Researcher: The target is ribosome-binding factor A from Acidobacteriota: MQGSGSRADRIADHIKDHVSQLLSFEVKDPAVGLLTVTHVKLTGDMGLAHVYYTLVGDEVERAKTARALDRATAFVRRRLAEDMNMRRAPDVRFHYDENVERQERVATLLQEIATERAEREKREQAETTPDDNTQ

The starting nanobody, numbered sequentially along the chain, is: EVQLVESGGGLVQPGGSLTLSCAASGSNIRINIMAWYRQAPGKKRELVAGIFFNGRTKYMDSVKGRFTISRDNAKNSVYLQMNSLRAEDTAVYYCTAIGKLRSTSYYRLYWGQGTLVTVSS

Here is the predicted structure of the unmutated complex.
């Protein structure tokens, strides 16, 4: 966590921590997928917190999670006000962190590589090397 | 660099059991979520089970009561105990994780290479 920055940055970091805890412990909706909050951007007037998250899942899990987070928004805002002693908590808007999408493509490539390795290993097991006898 | 290393796959008869293991190499990482996905030939990849750093778990409906996910935070490891296996559980199982290096604020999604589970007579 960056140790410097504006007052807004410090508040955003606290919001990140609180929202992360709420989503992990308090929001019991099974439609909320396996997510983690990556960062929070707080508007200058502190009226809106943009909460970015990443998710383990495909497009179905992403859509389901997005709808569940929309439903949880009022609960999250109320809890932020209570937990952080704010008279008016910012509105909360959840956004999928698009920077993670590259990692999913790598996983697909790795699956293709694993398939090729399995086929190559099968072929190699069918071959006999001159120097590799049980000795 | 962080790599996920899976193990424990294999061939098992219906009704049998297997334990899958996955460890994140690279000790300077905090793993927030670890999970197992699976993909059968010709089917979409699906979430099987996941576990948060705090131990809270989630399971797909068809595996509840049969599969148990657990984690060892000190070892950055996750385990999937698979009991009462059925032919429909046959798939490549992938370990996945969301975490970040302790020295940065940057989160990353990690995937393992997969381990094959075959349930067959």
């Amino acid at each position: 966590m960056q140790g410097s920055g504006s007052r807004a940055d410090r508040i955003a970091d606290h919001i990140k921590d609180h929202v992360s805890q709420l989503l992990s412990f308090e929001v019991k909706d099974p439609a909320v997928g396996l997510l983690t909050v990556t960062h929070v951007k707080l508007t200058g007037d502190m009226g809106l917190a943009h909460v970015y998250y990443t998710l383990v899942g495909d497009e179905v899990e992403r859509a389901k999670t997005a709808r569940a987070l929309d439903r949880a928004t009022a609960f999250v805002r109320r809890r932020l006000a209570e937990d952080m002693n704010m008279r008016r908590a910012p509105d909360v808007r959840f956004h999928y962190d698009e920077n993670v999408e590259r990692q999913e493509r790598v996983a697909t490539l790795l699956q293709e590589i694993a398939t090729e390795r399995a086929e190559r290993e099968k072929r190699e097991q069918a071959e006999t090397t001159p120097d590799d006898n049980t000795q | 660099e962080v790599q996920l290393v899976e193990s424990g796959g294999g061939l098992v008869q219906p009704g049998g059991s297997l334990t899958l293991s996955c460890a994140a190499s690279g000790s300077n990482i905090r793993i927030n979520i670890m999970a197992w996905y699976r993909q059968a030939p010709g089917k979409k990849r699906e979430l099987v089970a996941g576990i948060f750093f705090n131990g809270r778990t989630k399971y797909m409906d068809s595996v509840k009561g049969r599969f148990t996910i657990s984690r060892d935070n000190a070892k950055n490891s996750v385990y999937l105990q698979m009991n009462s296996l059925r032919a429909e559980d046959t798939a490549v199982y992938y370990c996945t994780a969301i975490g970040k290096l302790r020295s940065t604020s940057y989160y990353r999604l990690y995937w393992g290479q997969g381990t094959l589970v075959t349930v067959s007579s």

Modeller: All structures and outcomes here are computed predictions, untested by experiment.

Researcher: Is binding better after the nanobody mutations F53->Y, T104->S and L109->E?

Modeller: No, it is predicted to be about unchanged, so the starting design remains the current lead. Binder positions 53 and 104 make no lasting contact either way. In CDR3, L109 only grazes the target, whereas E109 forms backbone hydrogen bonds with target E101 and Q103 and a salt bridge with R102. Losses elsewhere, including a hydrogen bond from binder Y37, may offset that.

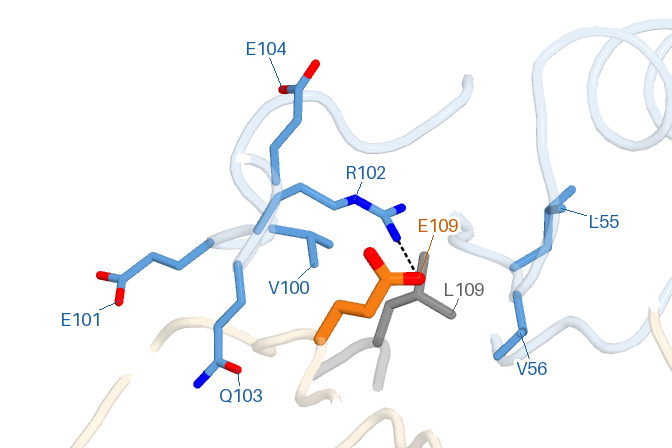
L109->E near target E101, R102 and Q103, with the old side chain gray, the new one orange and target residues blue. Throughout, dashed lines are the polar contacts of just the one model drawn; the discussion ignores those that don't recur across predictions.

Researcher: Would I33->T disrupt binding?

Modeller: Yes, predicted binding weakens. In CDR1, I33 rests against target L34 and L35, and the variant has no reliable pose. A smaller, polar side chain probably suits those leucines poorly.

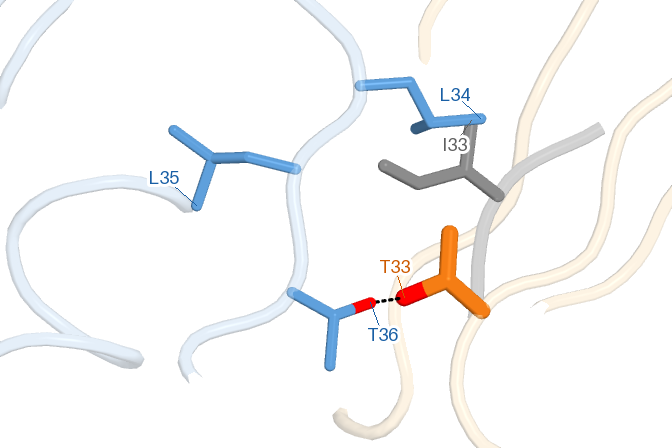
I33->T beside target L34, L35 and T36.

Researcher: After S103->G and R108->H, does binding go down?

Modeller: No, it is expected to stay level. Neither CDR3 position holds a steady contact beforehand, and afterwards H108 merely brushes target V100.

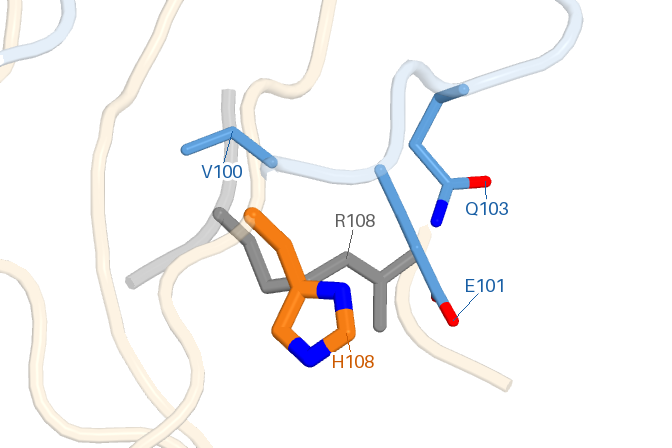
R108->H near target V100, E101 and Q103.

Researcher: Could N32->Y with R108->Y cost the binder some grip?

Modeller: Yes, the modelled grip loosens greatly, leaving no dependable pose. Binder N32 in CDR1 lightly touches target T36, so a bulky ring might crowd that spot, though this design cannot separate the two mutations.

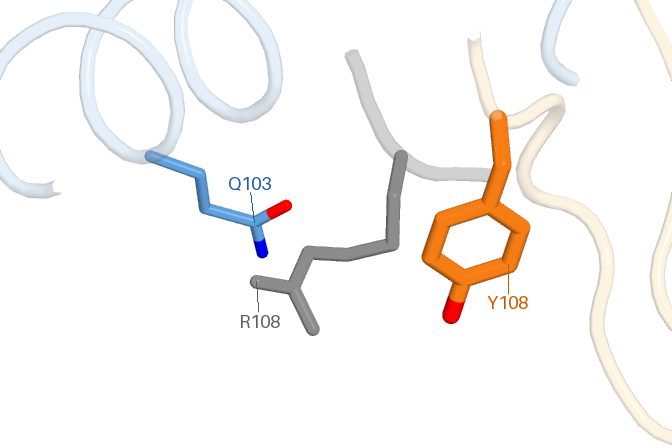
R108->Y near target Q103.

Researcher: Is binding better after G50->E, R56->S and L109->I?

Modeller: No, it is predicted to be worse, with an uncertain pose. In CDR2, R56 hydrogen-bonds to the backbone of target L23 and S24, which serine may not reach. Glutamate at 50 could also put a charge beside the target's hydrophobic L34.

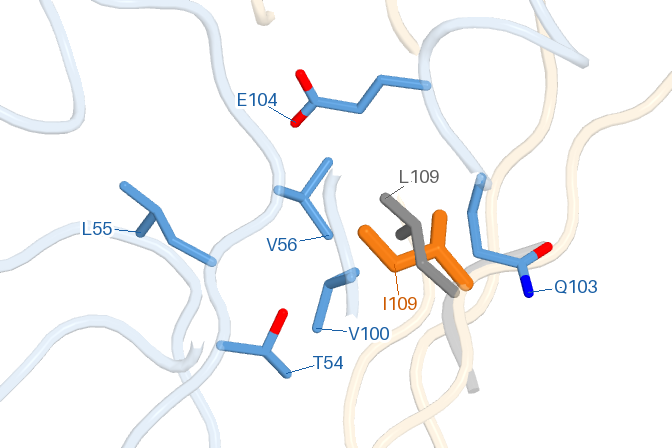
L109->I overlaid on the earlier pose, near target V56, V100 and Q103.

Researcher: Would A35->L with I98->F disrupt binding?

Modeller: Yes, severely in the prediction, and no clear pose emerges. A35 in CDR1 grazes target L34, while I98 in CDR3 nestles against target T54, L55 and V56. Both replacements are larger and may overfill the space.

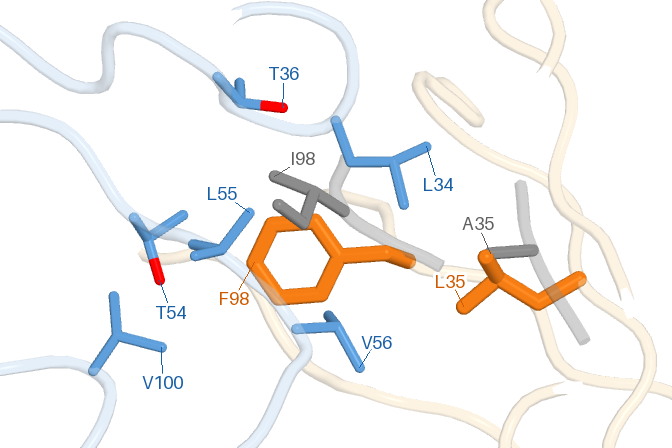
I98->F and A35->L near target L34, T54, L55 and V56.

Researcher: Does binding drop after Y107->Q?

Modeller: Yes, predicted binding drops and the pose becomes unreliable. Y107 in CDR3 lies against target T36 and T38, and glutamine probably cannot replace its broad ring.

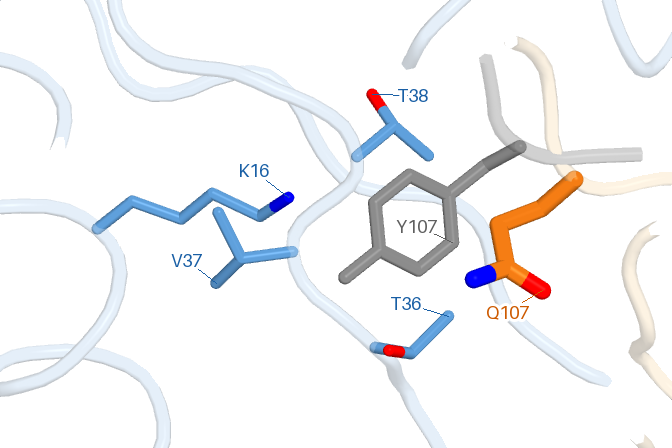
Y107->Q beside target T36 and T38.

Researcher: Could F52->Y, N54->D and R108->Y cost the binder some grip?

Modeller: No, the predicted grip stays about as before, and none is carried forward. In CDR2, Y52 still meets target L34, while D54 loses target F25, which binder R56 picks up. Y108 only skims target V100 and Q103, and its being tolerated here points to N32->Y as the likelier problem in the earlier pair.

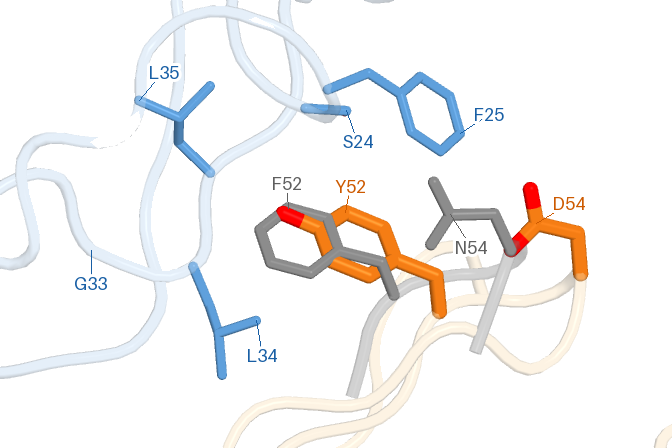
F52->Y and N54->D near target F25 and L34.

Researcher: Is binding better after N32->S with F52->T?

Modeller: Yes, modelled binding is far better, and this replaces the starting design as the current lead. S32 packs against target T36, which asparagine only grazes, and T52 keeps phenylalanine's contact with target L34. Binder I33 also gains target T36 and V56. Smaller side chains may let the loops settle closer, but neither mutation can be credited alone.

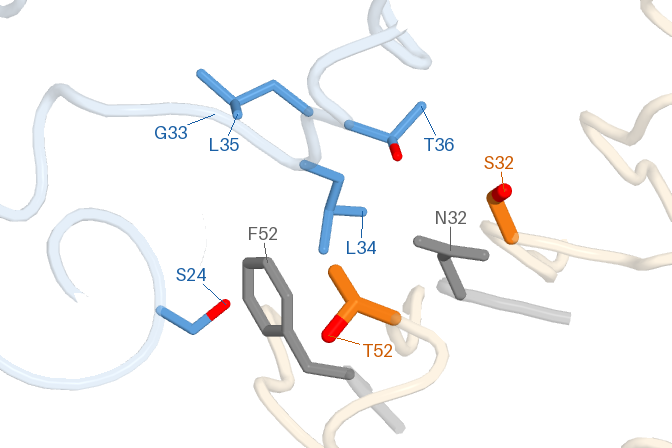
F52->T and N32->S near target L34 and T36.

Researcher: Would adding R108->H to that lead disrupt binding?

Modeller: No, predicted binding is about the same. Histidine hydrogen-bonds to target Q103, which arginine only skims, but that brings no evident benefit.

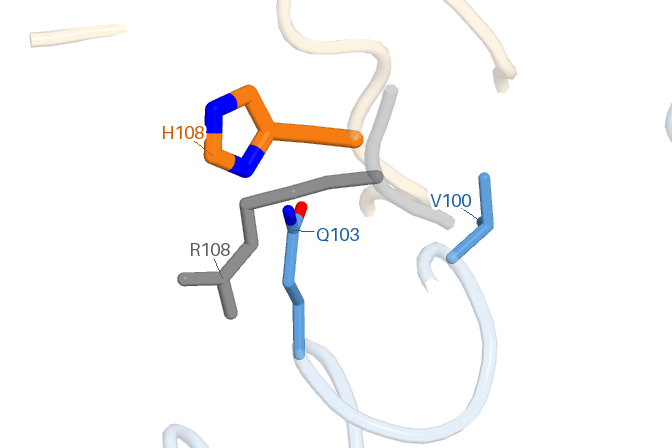
R108->H beside target V100 and Q103.

Researcher: After I33->V, Y107->D and L109->Q, does binding go down?

Modeller: Yes, it is expected to weaken. V33 keeps target L34 and V56 but loses L35 and T36. D107 keeps target T38 but loses T36, and binder Q109 remains marginal. Thinner packing around target T36 is a plausible cause.

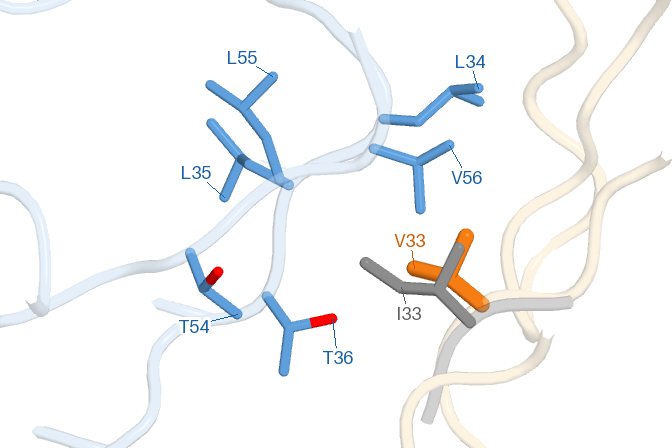
I33->V near target L34, L35, T36 and V56.

Researcher: Could G50->M cost some grip?

Modeller: Yes, the predicted grip loosens sharply, with no trustworthy pose. G50 just touches target L34. Since the design with glutamate here also suffers, there is probably little room for a long side chain.

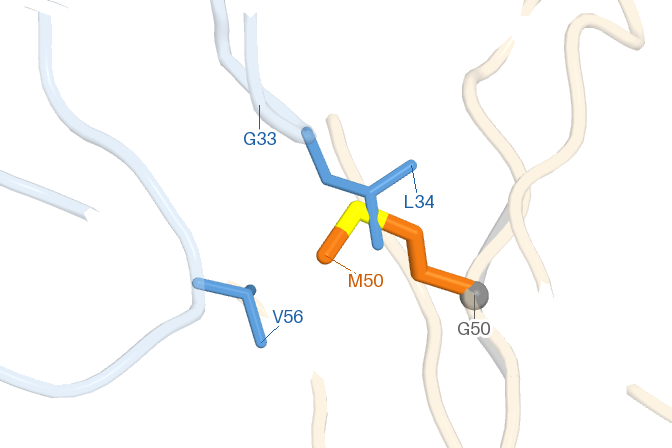
G50->M overlaid on the earlier pose, near target G33, L34 and V56.

Researcher: Is binding better after N54->F?

Modeller: Better, yes, by prediction, and F54 joins the current lead. N54 in CDR2 hydrogen-bonds to target S24 and leans on F25. Phenylalanine gives up that bond but covers target Q21, S24 and F25, suggesting this helix favors a broad nonpolar partner.

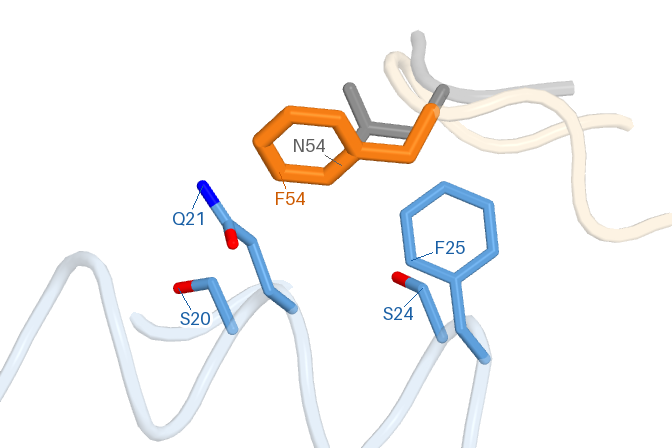
N54->F beside target Q21, S24 and F25.

Researcher: Would S32->D, R108->H and L109->Q disrupt binding?

Modeller: No, they enhance predicted binding, and all three enter the current lead. D32 adds a hydrogen bond to the packing on target T36. Replacing glancing contacts, H108 hydrogen-bonds to target E101, while Q109 bonds to target R102 and pairs its backbone with E101 and Q103. Credit stays with the combination: R108->H alone is neutral earlier, as is the E109 design with similar backbone pairing.

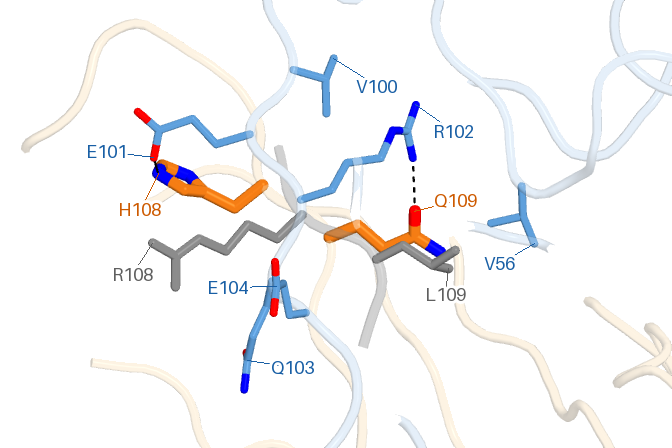
L109->Q and R108->H near target E101, R102 and Q103.

Researcher: Does binding fall after R56->K with Y107->R?

Modeller: Yes, modelled binding weakens. In the current lead, R56 bonds to the backbone of target L23, V27 and D29, whereas lysine, lacking arginine's forked tip, holds only L23. R107 keeps tyrosine's contacts but brings positive charge near target K16, and binder D32 loses its hydrogen bond. Any of these could contribute.

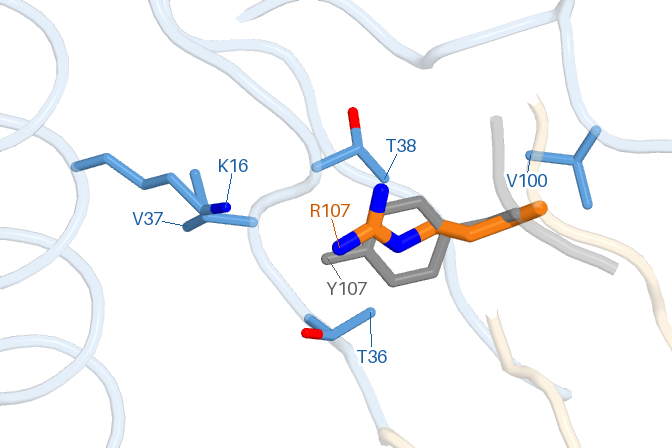
Y107->R near target K16, T38 and V100.

Researcher: Could A35->L, I51->M and R56->E loosen the grip?

Modeller: Yes, it is predicted to loosen greatly, without a settled pose. Glutamate cannot donate R56's hydrogen bonds. Binder A35 and I51 only graze target V56 and L34 respectively, but A35->L now appears in two much poorer designs, so crowding is also possible.

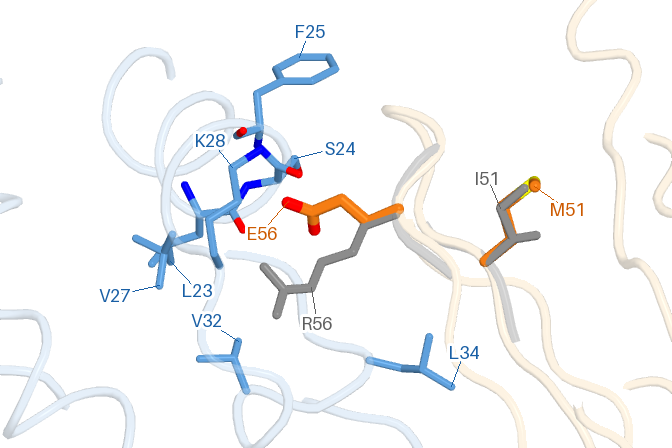
R56->E and I51->M overlaid on the earlier pose, near target L23, V27 and L34.

Researcher: Is binding better after I33->V alone?

Modeller: No, predicted binding stays about as before, and the current lead keeps I33. Valine loses target T36 but retains L34, L35 and V56. With binder Q109 also accommodated, Y107->D becomes the likelier culprit in the earlier valine design, though the backgrounds differ.

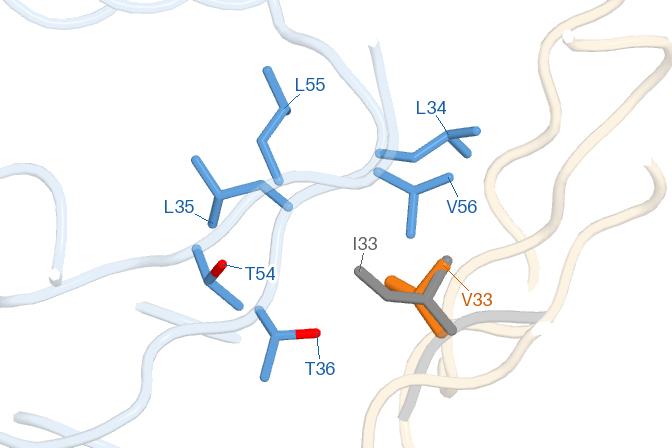
I33->V beside target L34, L35, T36 and V56.

Researcher: Which design is best overall?

Modeller: The one carrying N32->D, F52->T, N54->F, R108->H and L109->Q, predicted to bind far better than the start: EVQLVESGGGLVQPGGSLTLSCAASGSNIRIDIMAWYRQAPGKKRELVAGITFFGRTKYMDSVKGRFTISRDNAKNSVYLQMNSLRAEDTAVYYCTAIGKLRSTSYYHQYWGQGTLVTVSS

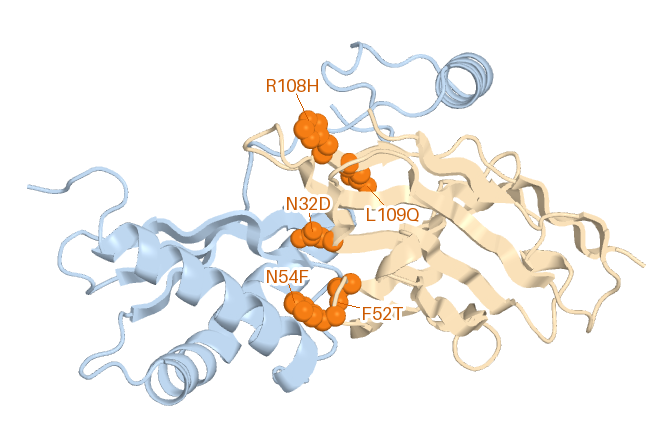
The final complex, with the target pale blue, the binder pale orange and side chains that differ from the start as orange spheres.

Researcher: What does this target want from a binder?

Modeller: The predictions favor a hydrophobic core around target L34 and V56, supplied by isoleucine or valine at binder 33, I98, and framework Y37 and L47. They favor aromatic rings at 54 and 107, against target F25 and T38 respectively, and arginine at 56 to bond with the target backbone. Compact polar residues at 32 and 52 do well together, and H108 and Q109 extend hydrogen bonding along target E101 to Q103.

They disfavor long side chains at binder 50, threonine at 33 and glutamine at 107. Less certainly, because the evidence comes from combined mutations, they discourage extra bulk at 32, 35 and 98, charge at 107, and replacing R56.